Side-chain changes in a nanobody against a PRC-barrel domain

The target is a PRC-barrel domain-containing protein from Alphaproteobacteria.

Target sequence: MTDGLTKSADVLGRRLLGHDAVKLGVVREMFLDLETGQIAFLIVEGGGLLGGSGKFQPVPWAAVRHDVVGGHFQIAMAKDAFKAAPAYDREQLGAAGYAWSEQSARFFADLGDGLQPTVAG

Starting nanobody: QVQLQESGGGLVQAGGSLRLSCAASGSLSGLGWLGWYRQAPGKQRELVAVIDRLGTYYADSVKGRFTISRDNAKNTVYLQMDSLRPEDTAVYYCNADDGANALIEYWGQGTQVTVSS

This is the structural model for those sequences.
Amino acid sequence: MTDGLTKSADVLGRRLLGHDAVKLGVVREMFLDLETGQIAFLIVEGGGLLGGSGKFQPVPWAAVRHDVVGGHFQIAMAKDAFKAAPAYDREQLGAAGYAWSEQSARFFADLGDGLQPTVAG
Amino acid sequence: QVQLQESGGGLVQAGGSLRLSCAASGSLSGLGWLGWYRQAPGKQRELVAVIDRLGTYYADSVKGRFTISRDNAKNTVYLQMDSLRPEDTAVYYCNADDGANALIEYWGQGTQVTVSS
Repeated sequence: MTDGLTKSADVLGRRLLGHDAVKLGVVREMFLDLETGQIAFLIVEGGGLLGGSGKFQPVPWAAVRHDVVGGHFQIAMAKDAFKAAPAYDREQLGAAGYAWSEQSARFFADLGDGLQPTVAG
Repeated sequence: QVQLQESGGGLVQAGGSLRLSCAASGSLSGLGWLGWYRQAPGKQRELVAVIDRLGTYYADSVKGRFTISRDNAKNTVYLQMDSLRPEDTAVYYCNADDGANALIEYWGQGTQVTVSS
């Protein structure tokens, strides 16, 4: 139970890694689910075209593997696939209702192995 | 802009040892991620080891045989490779990112390690 214990401040600045440990971005913020006590989303600033743009890509915690590459995070996605993830500025991320959360969760549900939509039948 | 230069590669018999060095053109204290990747012929590049503020990490395939370390006075990162196997044959690349902006990455040109049976 204490194996995953860390300071919240030490989560910020961790890298998000993709397939083959390619760096996808850097964690800048977390959203917490206060009912469960769990991280709901990591807020990631990506490289390339999005680097320095003031836009961030939320990543649902369910898609994240931790304790795979030291204390860094990993997701089972190639860099090009991750670049297509929805991106938002800080004003959009902070807007009441957090409308981005459903769009982000849907994106990663459609692309990850354990996140694919369940097919009826 | 930081430049990285690997050295210490070469041909070695299985069971032998090599130490790779990665010299940085600037201070290591300004870098966040310090790591080694490798790429064997026909395979994708894979992470071997990392040293940073969170500690050290080793891929399962090298755990117990490889040791990453750093010498801040010499601005050099090392990879001590012991008990080498033919499957360790690859080009080894040093990789770092900027401590202030981890989105900025630096790569060396690589050094060949060949392990004969």

The site spans strands bearing the target's Arg15, Lys23 and Val26, and the nearby stretch from Val69 to His72. Numbering is sequential along each chain. All structures and binding effects are computed, not measured. Each variant alters the template, the best nanobody so far, at two positions, so neither change can be judged alone.

I'd call glutamate in place of Asp97 with serine in place of Leu103, both in CDR3, a heavy loser for predicted binding. Aspartate forms salt bridges with the target's Arg15 and Lys23, and leucine packs against its Val26, Glu45 and Gly46. No reliable pose emerges; the longer acid may fit poorly, and serine offers little nonpolar surface.

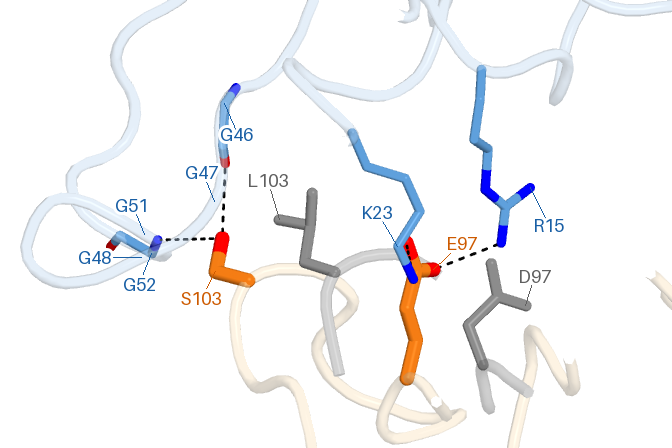
Glutamate at 97 and serine at 103 (orange, old side chains gray) are shown with target Arg15, Lys23 and Gly46 (blue). Dashes in these pictures mark polar contacts in a single prediction; the text counts only contacts that most of the models share.

With threonine in place of Asp52 in CDR2 and aspartate in place of Glu105 in CDR3, predicted affinity rises. Position 52 gives up a hydrogen bond to the target's His72. Glu105 only packed against target Lys23, whereas the shorter aspartate adds a salt bridge, a plausible source of the gain. The pose shifts, and the nanobody's Asn95 gains a hydrogen bond to target Arg15. This variant becomes the template.

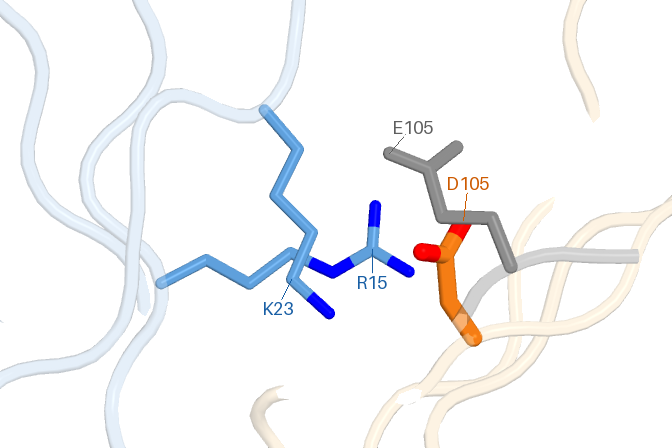
Aspartate at 105 is shown with target Arg15 and Lys23.

Binding-wise, the variant with isoleucine in place of Val50 in CDR2 and phenylalanine in place of Asn101 in CDR3 is predicted to be severely impaired. Valine only grazes the target, but asparagine hydrogen-bonds to its Arg28, which a phenyl ring cannot do in the same way. The complex has no dependable model.

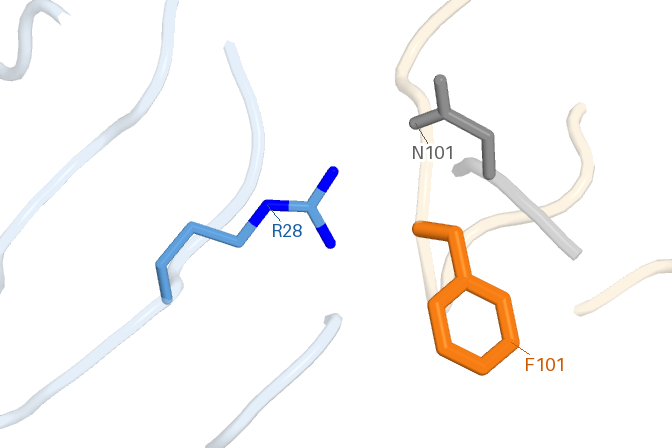
Phenylalanine at 101, overlaid on the template's pose, is shown with target Arg28.

When isoleucine in place of Leu34 in CDR1 and proline in place of Ala102 in CDR3 are introduced, modelled binding improves. Position 34 makes no lasting contact either way. Proline keeps alanine's backbone hydrogen bond to target Lys23, adds packing against Gly13 and Val26, and may stiffen the loop. The nanobody's Trp33 and Tyr37 gain hydrogen bonds to target His72 and Arg15, respectively. Both changes enter the template.

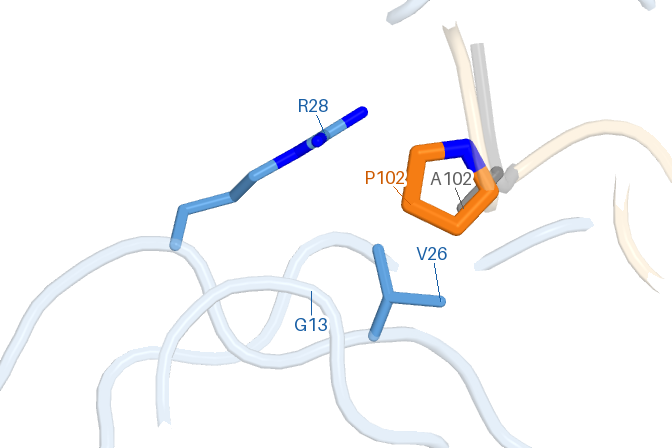
Proline at 102 is shown with target Gly13, Val26 and Arg28.

I'd call aspartate in place of Thr52 with valine in place of Ile104 in CDR3 a major loser for computed binding. Aspartate regains its bond to target His72, while valine loses a faint contact with Lys23. The pose shifts, and the nanobody's Trp33, Tyr37 and Gln44 each lose a hydrogen bond, perhaps outweighing the one recovered.

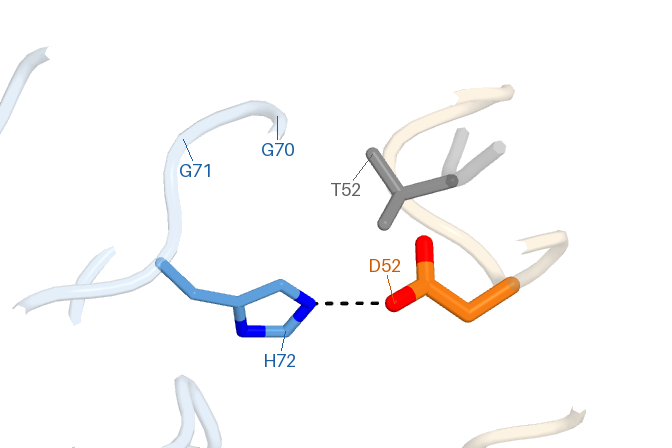
Aspartate at 52 is shown with target Gly70, Gly71 and His72.

For the variant with isoleucine in place of Trp33 in CDR1 and methionine in place of Leu103, predicted affinity falls sharply. Tryptophan lies against target Arg15 and hydrogen-bonds to His72; isoleucine has neither its ring nor its donor. Flexible methionine may also fill leucine's spot less well, though no trustworthy pose is available to check.

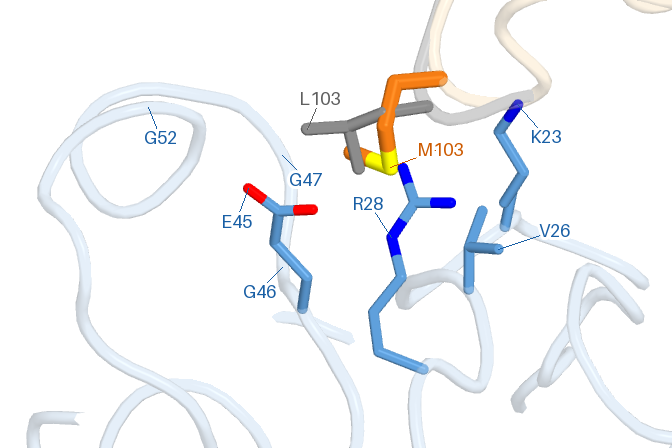
Methionine at 103 is shown with target Val26, Glu45 and Gly47.

Binding-wise, glutamine in place of Val50 with phenylalanine in place of Leu103 leaves the model greatly impaired. Glutamine gains a hydrogen bond to the backbone of target Gly70. Phenylalanine packs against Glu45, Gly51 and Gly52 but loses leucine's contact with Val26 and backbone bond to Lys23, suggesting that the ring displaces the loop.

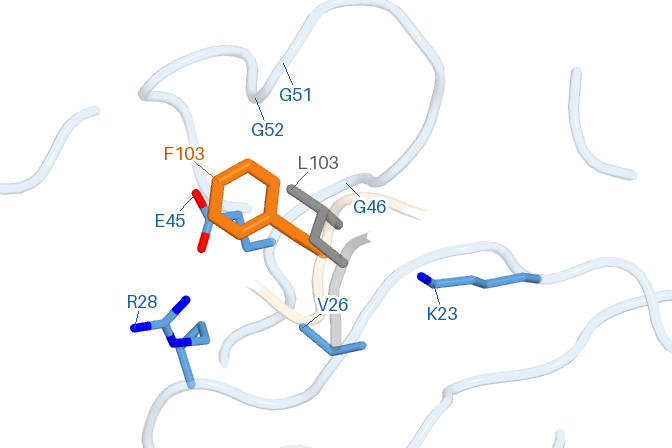
Phenylalanine at 103 is shown with target Glu45, Gly51 and Gly52.

When histidine in place of Asn95 and isoleucine in place of Ala96 are introduced into CDR3, predicted binding is greatly weakened, with no convincing pose. Asparagine hydrogen-bonds to target Arg15 and alanine just brushes it, so larger residues may crowd that arginine.

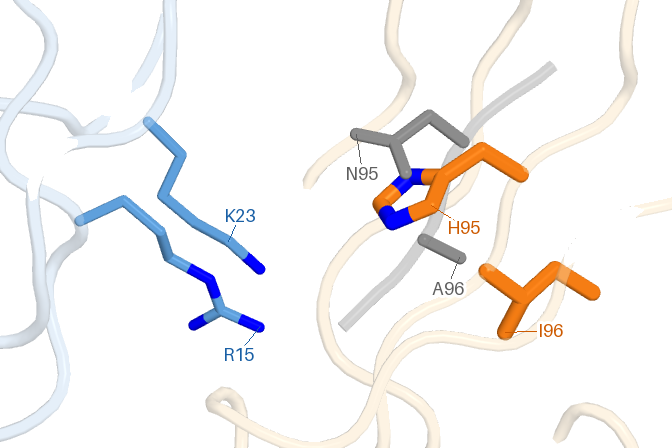
Histidine at 95 and isoleucine at 96 are shown with target Arg15 and Lys23.

I'd call tyrosine in place of Ala96 with glutamine in place of Asp97 a big loser for predicted binding. Uncharged glutamine cannot keep the salt bridges to target Arg15 and Lys23. The nanobody docks differently, with glutamine against target Arg65 and His66 and tyrosine making no stable contact.

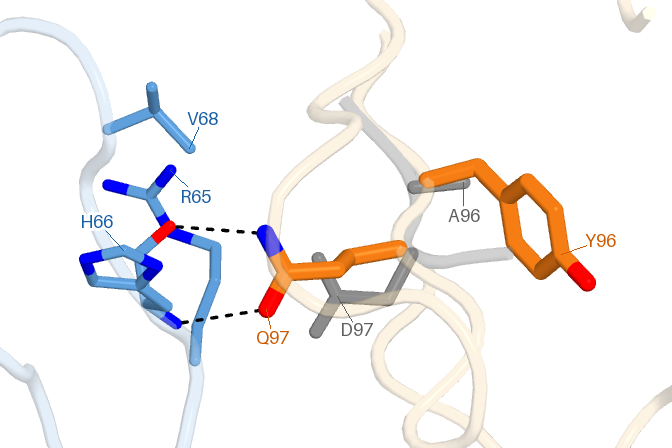
Tyrosine at 96 and glutamine at 97 are shown with target Arg65 and His66, with the template overlaid on the new pose.

With glutamine in place of Trp33 and tyrosine in place of Arg53 in CDR2, computed affinity falls steeply. The changes remove the ring against target Arg15 and the charge paired with target Asp10. Either could matter, and no pose is reliable.

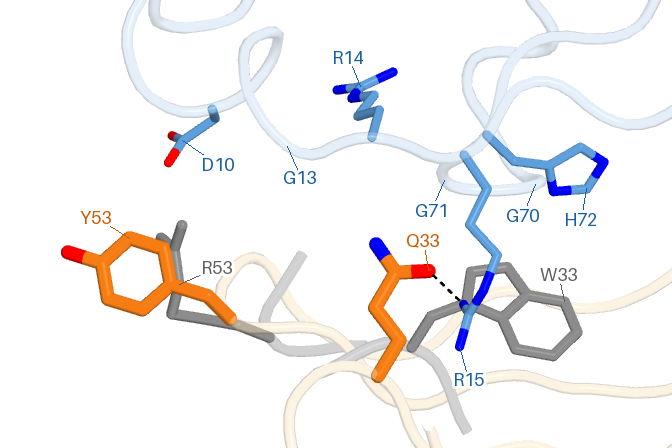
Glutamine at 33 and tyrosine at 53 are shown with target Asp10, Arg15 and His72.

Binding-wise, the variant with aspartate in place of Thr52 and valine in place of Asn95 is predicted to be impaired. This time aspartate merely skims target Gly71. Nonpolar valine loses the hydrogen bond to target Arg15, and a new salt bridge from the nanobody's Asp105 to that arginine apparently does not compensate.

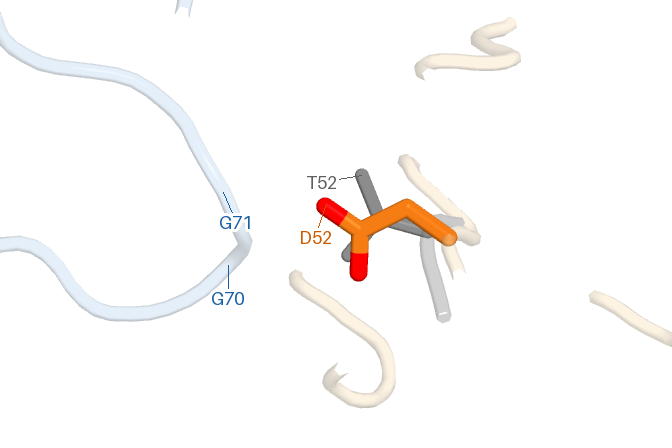
Aspartate at 52 is shown with target Gly70 and Gly71.

When aspartate in place of Arg53 and isoleucine in place of Thr56 are introduced into CDR2, modelled binding is weakened. Position 56 gains a backbone hydrogen bond with target Val69, but reversing the charge at 53 removes the salt bridge to target Asp10, probably the greater effect.

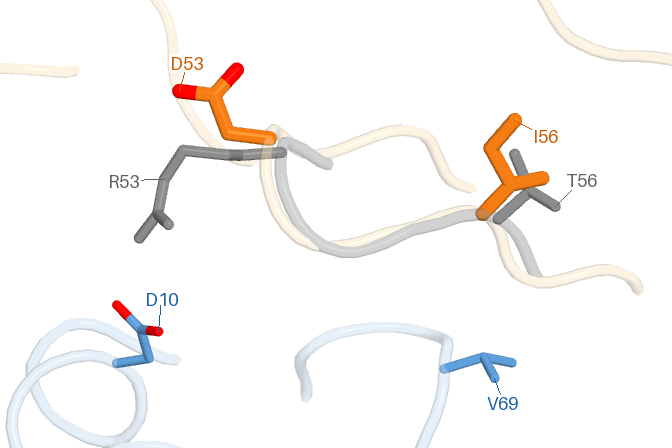
Aspartate at 53 and isoleucine at 56 are shown with target Asp10 and Val69.

I'd call asparagine in place of Leu54 with arginine in place of Gly55, both in CDR2, neutral for predicted binding. Asparagine trades packing on target Asp10 for a hydrogen bond. Arginine bonds to the backbone of target Asp3 and Leu5 but nears the positive Arg14, so gains and costs may cancel. The template stays.

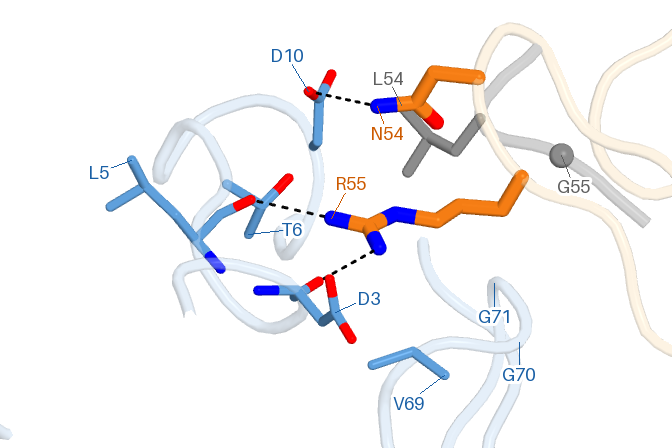
Asparagine at 54 and arginine at 55 are shown with target Asp3, Leu5 and Asp10.

For the variant with glutamine in place of Asp97 and tyrosine in place of Ile104, predicted affinity plunges and no credible pose remains. The charge facing target Arg15 and Lys23 is gone again, and tyrosine adds bulk where isoleucine scarcely met Lys23.

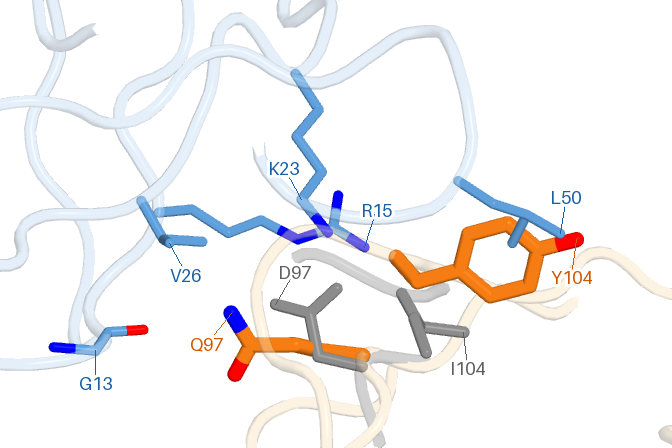
Glutamine at 97 and tyrosine at 104, overlaid on the template's pose, are shown with target Arg15 and Lys23.

Binding-wise, aspartate in place of Asn101 with glutamate in place of Asp105 leaves the model impaired. Aspartate turns a hydrogen bond with target Arg28 into a salt bridge, while glutamate moves its salt bridge from Lys23 to Arg15. Losing the Lys23 pairing, along with the nanobody's Gln44 contact with target Asp20, may be the cost.

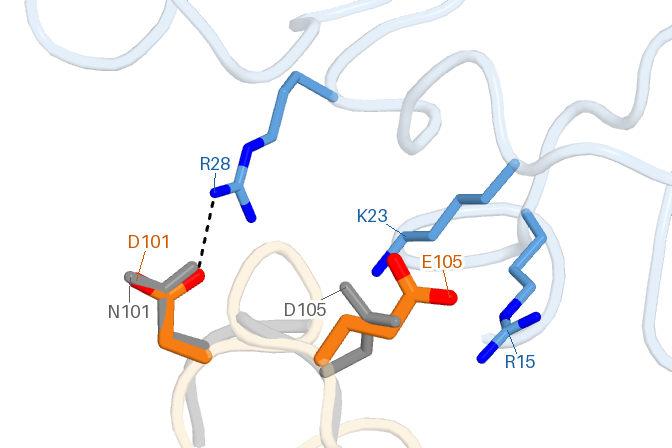
Aspartate at 101 and glutamate at 105 are shown with target Arg15, Lys23 and Arg28.

When arginine is introduced in place of both Asn95 and Leu103, predicted binding is drastically weakened, with no settled pose. Positive charges replace residues that bonded to the target's Arg15 and Lys23, so repulsion is a likely cause.

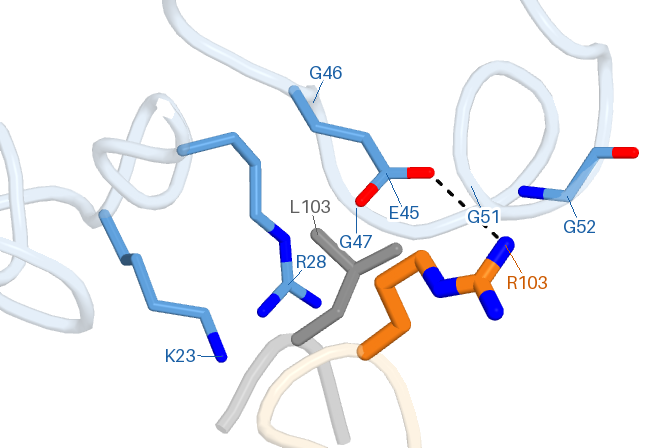
Arginine at 103 is shown with target Lys23, Arg28 and Glu45.

The best design carries Ile34, Thr52, Pro102 and Asp105. It is predicted to bind far better than the start, with moderate confidence in its interface.

Final nanobody: QVQLQESGGGLVQAGGSLRLSCAASGSLSGLGWIGWYRQAPGKQRELVAVITRLGTYYADSVKGRFTISRDNAKNTVYLQMDSLRPEDTAVYYCNADDGANPLIDYWGQGTQVTVSS

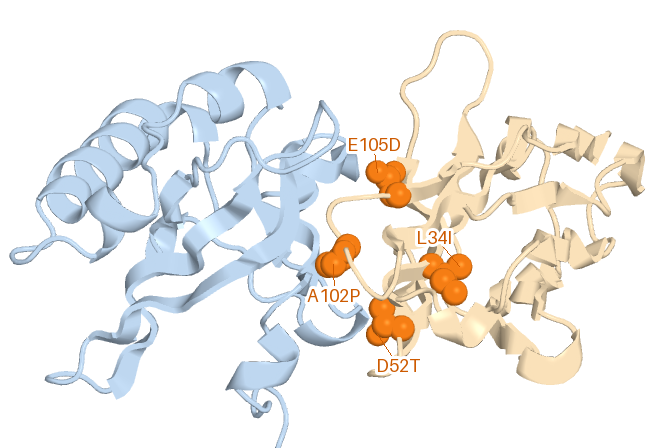
The final complex shows the target in pale blue, the nanobody in pale orange and the changed side chains as orange spheres.

Against this target, the predictions favor short acids at nanobody positions 97 and 105 and hydrogen-bonding asparagines at 95 and 101, facing the target's positive Arg15, Lys23 and Arg28. They favor nanobody Pro102 and Leu103 packed against target Val26, Trp33 between target Arg15 and His72, and Arg53 paired with target Asp10, while framework Tyr37, Gln44 and Leu47 hold the edge around target Asp20 and Ala21. With the caution that changes came in pairs, they argue against aspartate at 52, bulk or positive charge at 95, large residues at 96, and replacing Trp33, Asp97 or Leu103.